Mutations in a minibinder against magnesium-dependent phosphatase P8B7.31

The target was magnesium-dependent phosphatase P8B7.31, from Dikarya.

Target sequence: MEARWPRLVVFDLDYTLWPLWVDTHVDPPLKRTQHINQVVDRGGQPLSFYDPVPEILFQLRQNNVKIGAASRTQAPSVAKQALAGLMITPPASQEPPVSALSLFDYMEIYPGSKVAHFRRLAQLSEIPFHDMLFFDDEHRNGT

Starting binder sequence: MISLVFIKSGDDVYKTLFSPAMLKKRGSININFLSDEEVADVIRFYKKDGKVYAEINGKEDSEVEIRN

The two are predicted to dock like this:
């Protein structure tokens, strides 16, 4: 059986794409710095994607895989601020860095049960669940 | 390092990407199938004693291969 890419990969955010909780560990606002893949909060705490994440996002897009976010964070605006502020460089490209937010086709970022997030992602994308994969962590007993 | 992960479920084989660097702080990463009622974990990657392990928790007949 030939292996295939999913049509949509969905990521949790906290402790999946970056090593913290934006609703607990961040003193907003988040602002860009001179460094690629970095924002800093009001107190000077940096937030960056885990090192391999930018390349993973670009490789998924290069293989025609849609990218989604699903997060139960209590700070939706801070999470979006992070995605927008994190500038990442396309591989082997003459193009300038882009906002990571521009790579996400779908975003469902708000408190509540993840079932609601998944239903909305399926509705908006028109991609059936069996063509999706979801990455999350266990730090908040990821429901 | 970014690895290809091959997930066999029934007659289907899916591929995706993973890196152990995503486990750098206090964590495991799950790759799951989605549904409108529950998430069914397929693979849980975690660190123990500085090494990365994979635990397969998927549906019947699920298999996983990691290629570097």
């Amino acid at each position: 059986m030939e292996a295939r890419w999913p049509r949509l990969v969905v990521f949790d955010l906290d402790y999946t794409l970056w090593p913290l909780w934006v609703d607990t560990h961040v003193d907003p606002p988040l602002k860009r710095t001179q460094h690629i893949n970095q924002v800093v909060d009001r107190g000077g705490q940096p937030l960056s994607f885990y090192d391999p994440v930018p390349e993973i996002l670009f490789q998924l897009r290069q293989n025609n895989v849609k990218i989604g976010a699903a997060s139960r964070t209590q700070a939706p605006s801070v999470a979006k601020q992070a995605l927008a502020g994190l500038m990442i460089t396309p591989p082997a490209s003459q193009e300038p860095p882009v906002s990571a937010l521009s790579l996400f086709d779908y975003m469902e970022i708000y408190p509540g049960s993840k079932v609601a997030h998944f239903r909305r992602l399926a509705q908006l994308s028109e991609i059936p669940f069996h063509d999706m994969l979801f990455f999350d962590d266990e730090h908040r007993n990821g429901t | 390092m970014i690895s290809l992960v091959f997930i066999k479920s029934g007659d289907d084989v899916y591929k995706t990407l993973f890196s152990p660097a995503m486990l750098k702080k206090r964590g495991s990463i799950n790759i799951n199938f989605l549904s409108d009622e529950e998430v069914a974990d397929v693979i849980r990657f975690y660190k123990k004693d500085g090494k990365v392990y994979a635990e397969i928790n998927g549906k019947e007949d699920s298999e996983v291969e990691i290629r570097n």

All structures and binding outcomes described here were computed predictions, not measurements.

Design 1. S62L changed a binder loop residue that had no steady contact with the target. The variant was predicted to engage the target more strongly than the starting binder did. L62 made no steady contact either, although binder K25 and R26 now lay against target Y15, and R26 formed a salt bridge with target D137. Any benefit was presumably indirect. This design became the parent sequence.

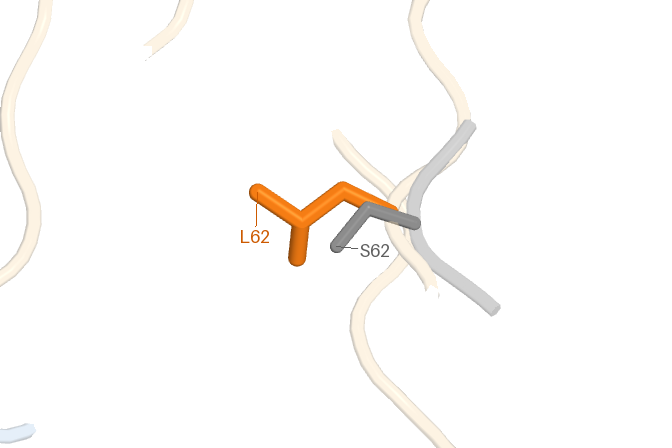
S62L, with no target residue near enough to draw; close-ups show old side chains in gray, new ones in orange and target residues in blue. In every panel, a dashed line is a polar contact in that particular model; the text follows the consensus of the predictions, so the two can differ.

Design 2. L4F+F6L+R26P+R44F altered binder L4 and F6, which rested on target W5 and A3, and binder R26 and R44, which formed salt bridges with target D137 and E138. R26 also touched target Y15 and W21. The substitutions greatly reduced predicted affinity. F4 retained its contact, but L6, P26 and F44 only grazed the target. Losing both salt bridges may have contributed, although no mutation was tested alone.

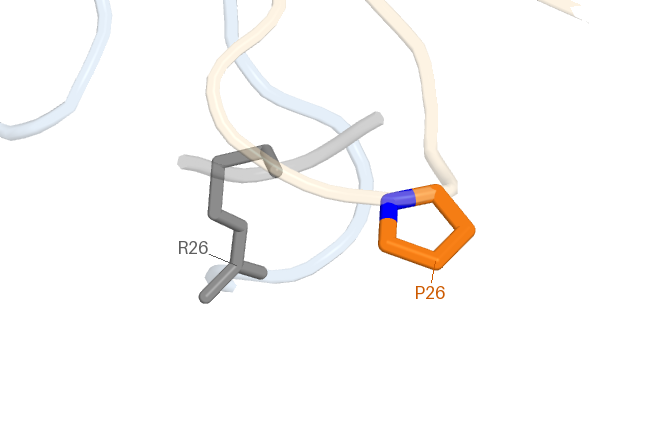
R26P, with the old binder laid onto the new pose and no target residue near enough to draw.

Design 3. Y14F removed the hydroxyl from a binder strand residue that hydrogen-bonded to target R4 and the backbone of target H130. Against the parent sequence, predicted binding was far weaker. F14 packed against target R4, P6 and L133 without those hydrogen bonds, and binder R26 lost its salt bridge. In this sequence, the added packing apparently did not make up for the lost polar contacts.

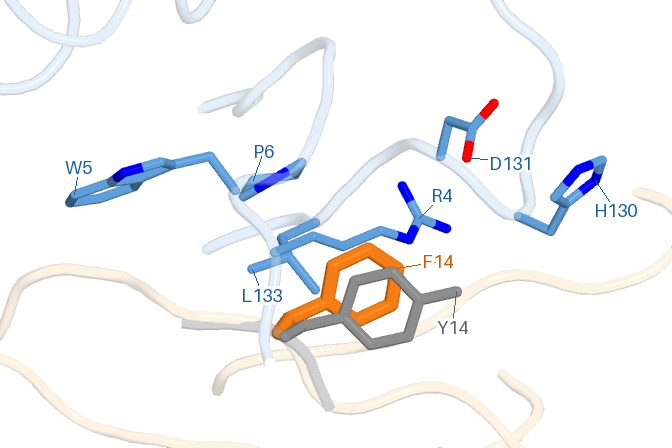
Y14F with target R4, W5, P6, H130, D131 and L133.

Design 4. D11L+K15V+L34M changed binder D11, which grazed target M1; K15, which lay along target A3, R4 and W5; and L34, which sat against target F118, F129 and M132. Interaction with the target was predicted to be strongly disfavoured. V15 kept the lysine's contacts, including backbone pairing with target R4, and L11 remained peripheral. M34 lost target M132, and binder Y14 lost its bond to target H130. A poorer fit of the flexible methionine was one possible cause.

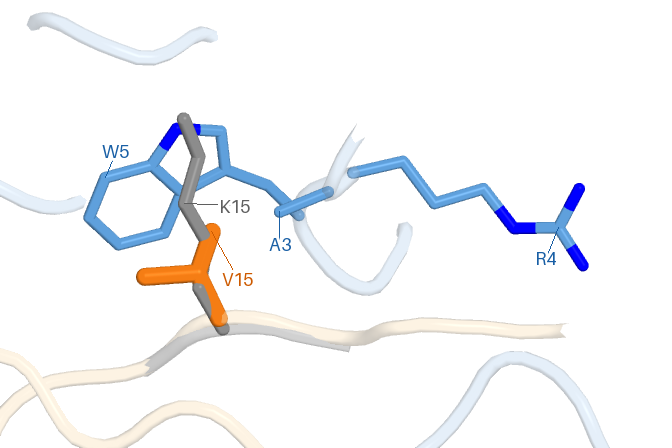
K15V with target A3, R4 and W5.

Design 5. K24R+E37M+E38I replaced binder K24, at the edge of target Y50; E37, which touched target F129 and formed a salt bridge with target R119; and E38, which had no steady partner. The variant was a much weaker predicted binder than the parent sequence. M37 lay against target V115, R119 and F129 but could not pair with the arginine's charge. R24 reached target Y15, which binder K25 and R26 relinquished. The lost salt bridge or the rearranged loop could have been responsible.

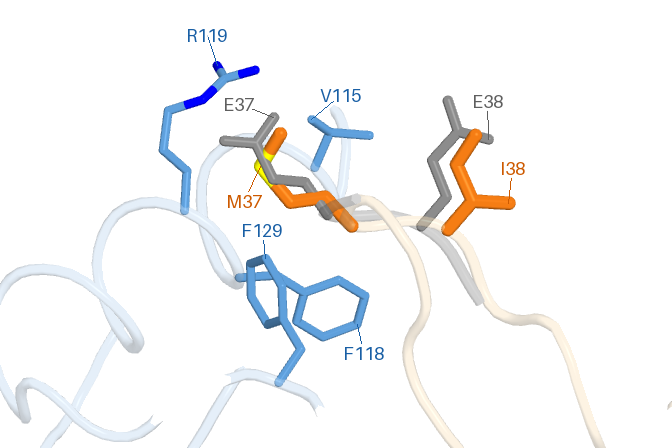
E37M and E38I with target V115, F118, R119 and F129.

Design 6. S35D placed a negative charge at a binder strand position with no steady target contact. The variant was predicted to engage the target about as strongly as the parent sequence did. D35 also found no partner, which probably explained the tolerance. The mutation was not kept.

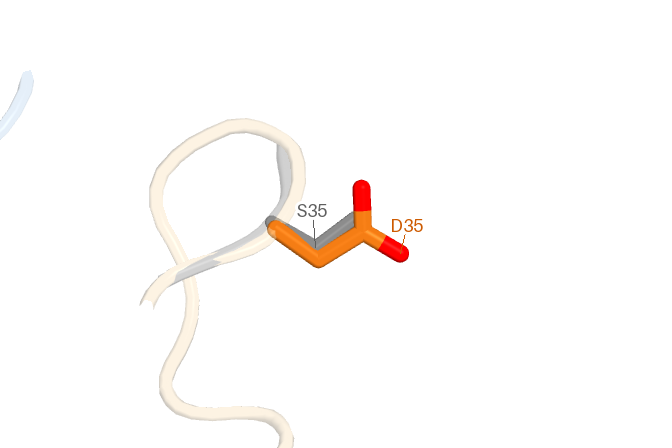
S35D, with no target residue near enough to draw.

Design 7. Y14R+I31S+N32H+F33H changed the binder's hydrogen-bonding Y14 and three consecutive strand residues. I31 packed against target L133 and F135, and F33 against L133, while N32 paired with the backbone of target F134 and hydrogen-bonded to target D136. The substitutions sharply reduced predicted affinity. No reliable binding arrangement emerged, so new contacts could not be assigned. Polar side chains plausibly suited this hydrophobic target strand poorly, but the individual effects were unresolved.

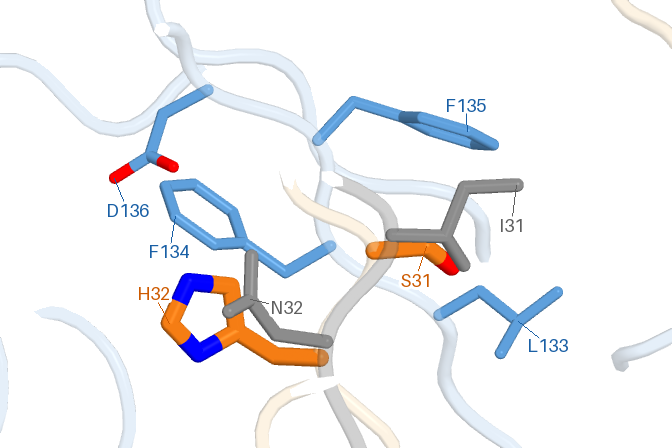
N32H and I31S with target L133, F134, F135 and D136.

Design 8. L17R introduced a charge where the binder's leucine nestled among target W5, I56, Q59 and L60. Compared with the parent sequence, modelled binding was weaker. R17 gained a hydrogen bond to target Q59 but lost contact with L60. That bond probably did not repay the cost of placing a charged group in largely nonpolar surroundings.

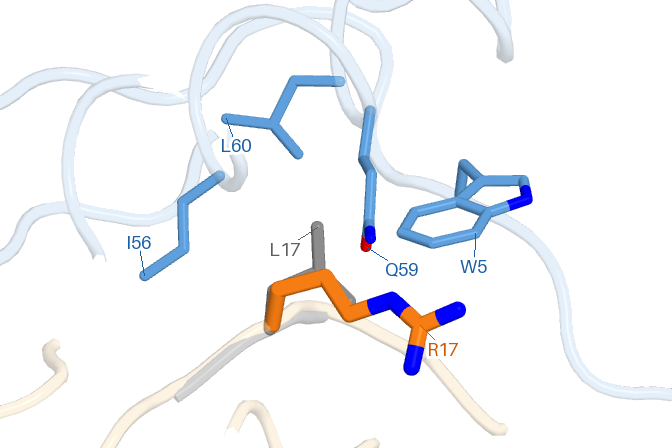
L17R with target W5, I56, Q59 and L60.

Design 9. R44N shortened and neutralised the binder strand residue that formed a salt bridge with target E138. Interaction with the target was predicted to be essentially unaffected. N44 had no steady contact, while binder V42 gained one with target R140. The salt bridge therefore seemed dispensable, making its loss a less likely explanation for design 2. The parent sequence was retained.

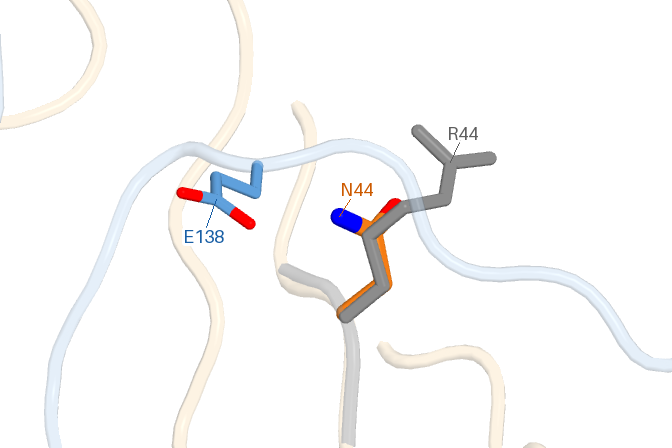
R44N with target E138.

Design 10. I2M+K25L+D36Q+R44I altered binder I2, which sat on target helix residues P52, E55 and I56; K25, which touched target Y15 and P19; D36, which grazed target F129; and the salt-bridging R44. The variant was a far weaker predicted binder than the parent sequence. The binder shifted, bringing M2 to target W5, Q59 and L60, and L25 to target Y50, P52 and I56. Q36 and I44 had no steady partners. Binder V13 lost its backbone pairing with target R4, suggesting that the new packing came at the expense of strand alignment.

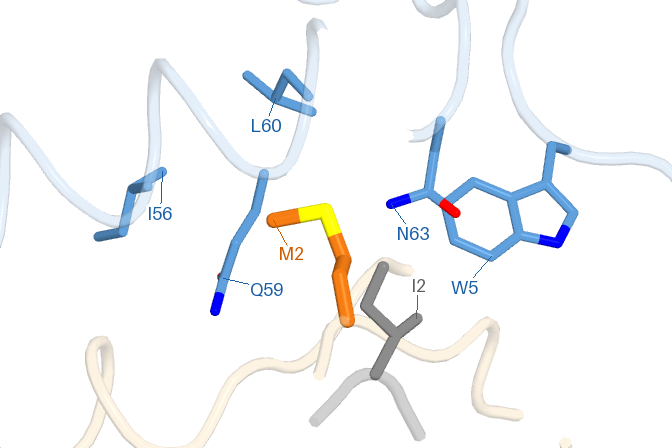
I2M with target W5, I56, Q59, L60 and N63, the old binder laid onto the new pose.

Design 11. F6M+K15N+L17F+L34M changed binder F6 and K15, both beside the target's N-terminal segment; L17, between target W5 and the helix bearing L60; and L34, against target F118, F129 and M132. The variant was predicted to engage the target less strongly than the parent sequence did. The pose moved, with M6 along target M1 to A3 and F17 against target V9, L60, L133 and F135. N15 lost the backbone pairing with target R4, and M34 again missed target M132. The larger ring at position 17 may have displaced the strand, though its effect was not isolated.

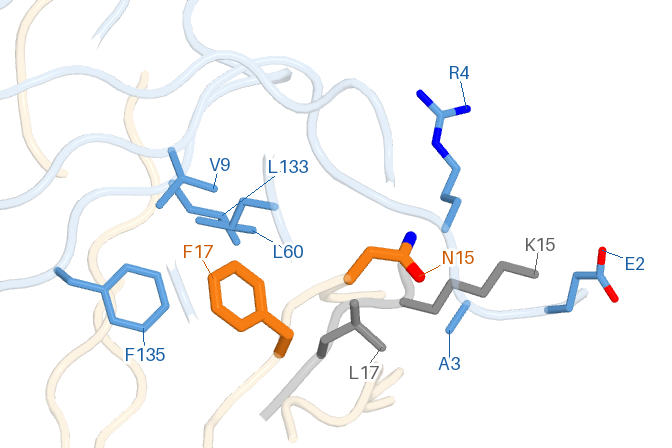
L17F and K15N with target E2, A3, R4, V9, L60, L133 and F135, the old binder laid onto the new pose.

Design 12. F6L+D12L+V13K replaced binder F6, which rested on target A3; D12, which grazed target M1; and V13, which touched both and paired with the backbone of target R4. The substitutions reduced predicted affinity. K13 preserved the pairing but traded target M1 for E2, while L6 and L12 made only glancing contacts. Binder K25 and R26 also lost interactions. Thinner hydrophobic cover over the target's N-terminus was a possible cause.

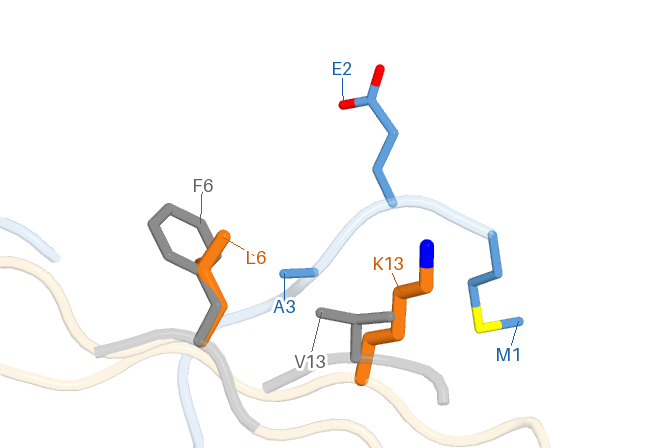
V13K and F6L with target M1, E2 and A3.

Design 13. I2V trimmed one carbon from the binder residue lying on target P52, E55 and I56. Against the parent sequence, predicted binding was far weaker. V2 touched the same residues, so the contacts did not explain the size of the loss. The shorter side chain may have filled the space less well.

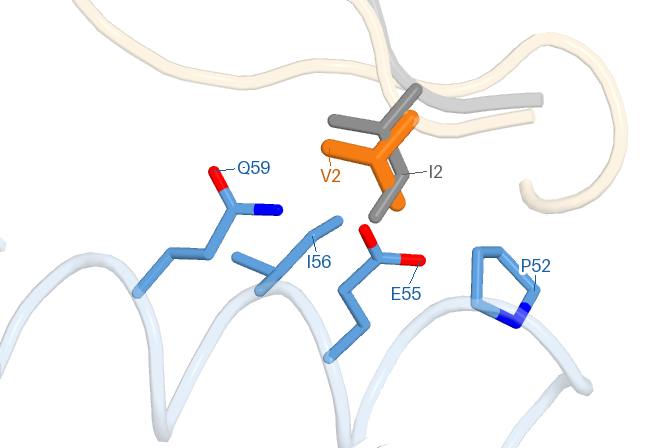
I2V with target P52, E55, I56 and Q59.

Design 14. Y14F+A40S+D41H combined removal of the binder hydroxyl near target R4 and H130 with mutations at two strand positions lacking steady contacts. Interaction with the target was predicted to be favoured. F14 packed against target R4, W5, P6, D131 and L133, and binder E37 gained target V115, while S40 and H41 had no steady partners. Because Y14F alone had fared badly, A40S, D41H or both apparently changed its context. In the starting model D41 had lain near target D136 and E138, so reduced charge repulsion was plausible. This design became the parent sequence.

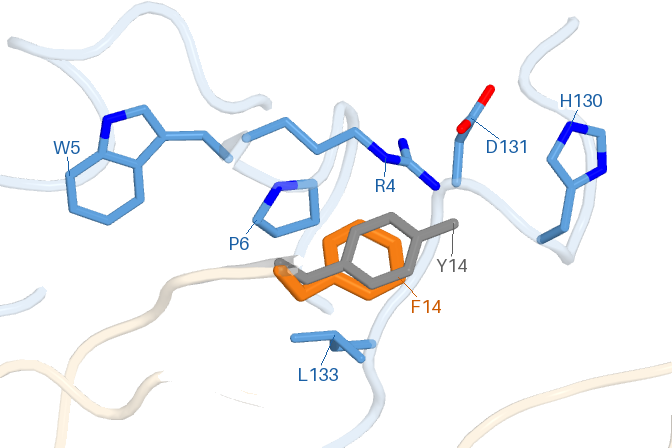
Y14F with target R4, W5, P6, H130, D131 and L133.

Design 15. F45L reduced the size of a binder strand residue with no steady target contact. The variant was a much weaker predicted binder than the new parent sequence. L45 also stayed clear of the target, yet the pose shifted, and binder I2 left target P52, E55 and I56 for W5 and Q59. Altered packing within the binder may have been transmitted to the interface.

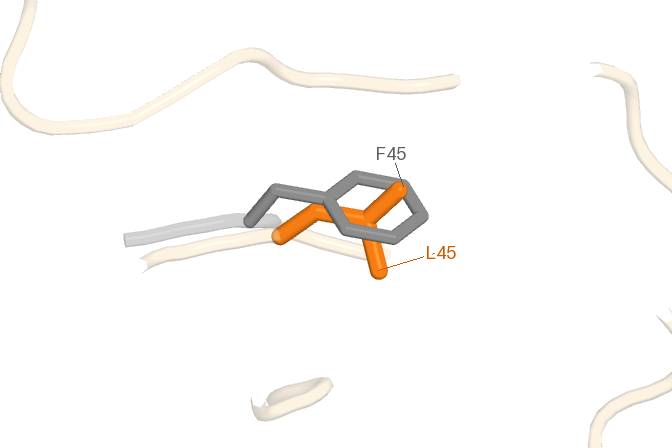
F45L, with no target residue near enough to draw.

Design 16. L4A+K24P+F45L+Y53R changed binder L4, which touched target W5; K24, which grazed target Y50; and F45 and Y53, neither in steady contact. The variant was predicted to engage the target more strongly than the parent sequence did. A4, L45 and R53 had no steady partners, but P24 met target H139. Binder M22 gained target Y50 and V53, and binder T16 gained target F135, although binder I2 lost target P52 and K25 lost its packing. Proline may have reshaped the loop favourably. The other mutations evidently offset F45L, but none could be credited individually, and all were kept.

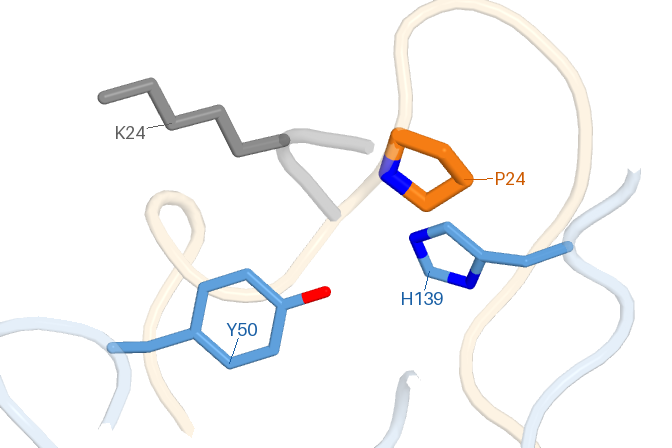
K24P with target Y50 and H139.

Design 16 was the best overall, with a confidently modelled interface and far stronger predicted binding than the starting binder. It carried L4A+Y14F+K24P+A40S+D41H+F45L+Y53R+S62L.

Final binder sequence: MISAVFIKSGDDVFKTLFSPAMLPKRGSININFLSDEEVSHVIRLYKKDGKVRAEINGKEDLEVEIRN

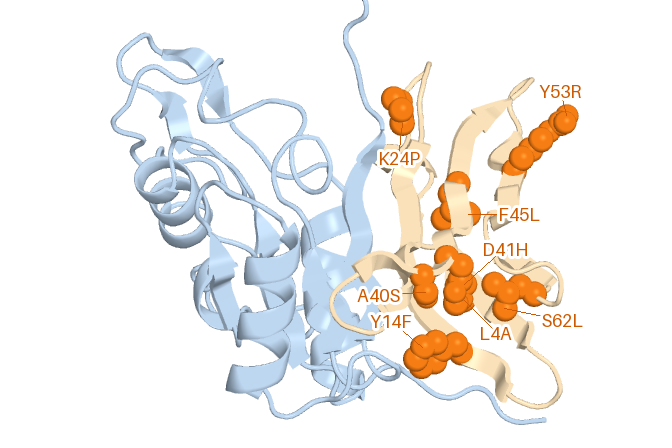
The final complex, with the target in pale blue, the binder in pale orange and side chains that differ from the start as orange spheres.

The predictions favoured a binder that paired backbones with the target in two places: binder V13 and K15 with target R4, and binder S28, N30 and N32 with target E138, D136 and F134. Nonpolar side chains accompanied this pairing, with binder I31 and F33 over target L133 and F135, L34 against target F118, F129 and M132, and F6 and V13 on the target's N-terminus. Single mutations supported isoleucine over valine at binder position 2 and leucine over arginine at position 17, both facing the target helix around I56. Of the peripheral salt bridges, binder E37 with target R119 persisted in the best design, while binder R44 with target E138 appeared optional.

The predictions argued against charge at binder position 17 and, less directly, against polar replacements at 31 and 33 or methionine at 34. Position 14 took an aromatic ring, but phenylalanine there, like leucine at 45, was favoured only alongside other mutations and was best avoided as a lone change.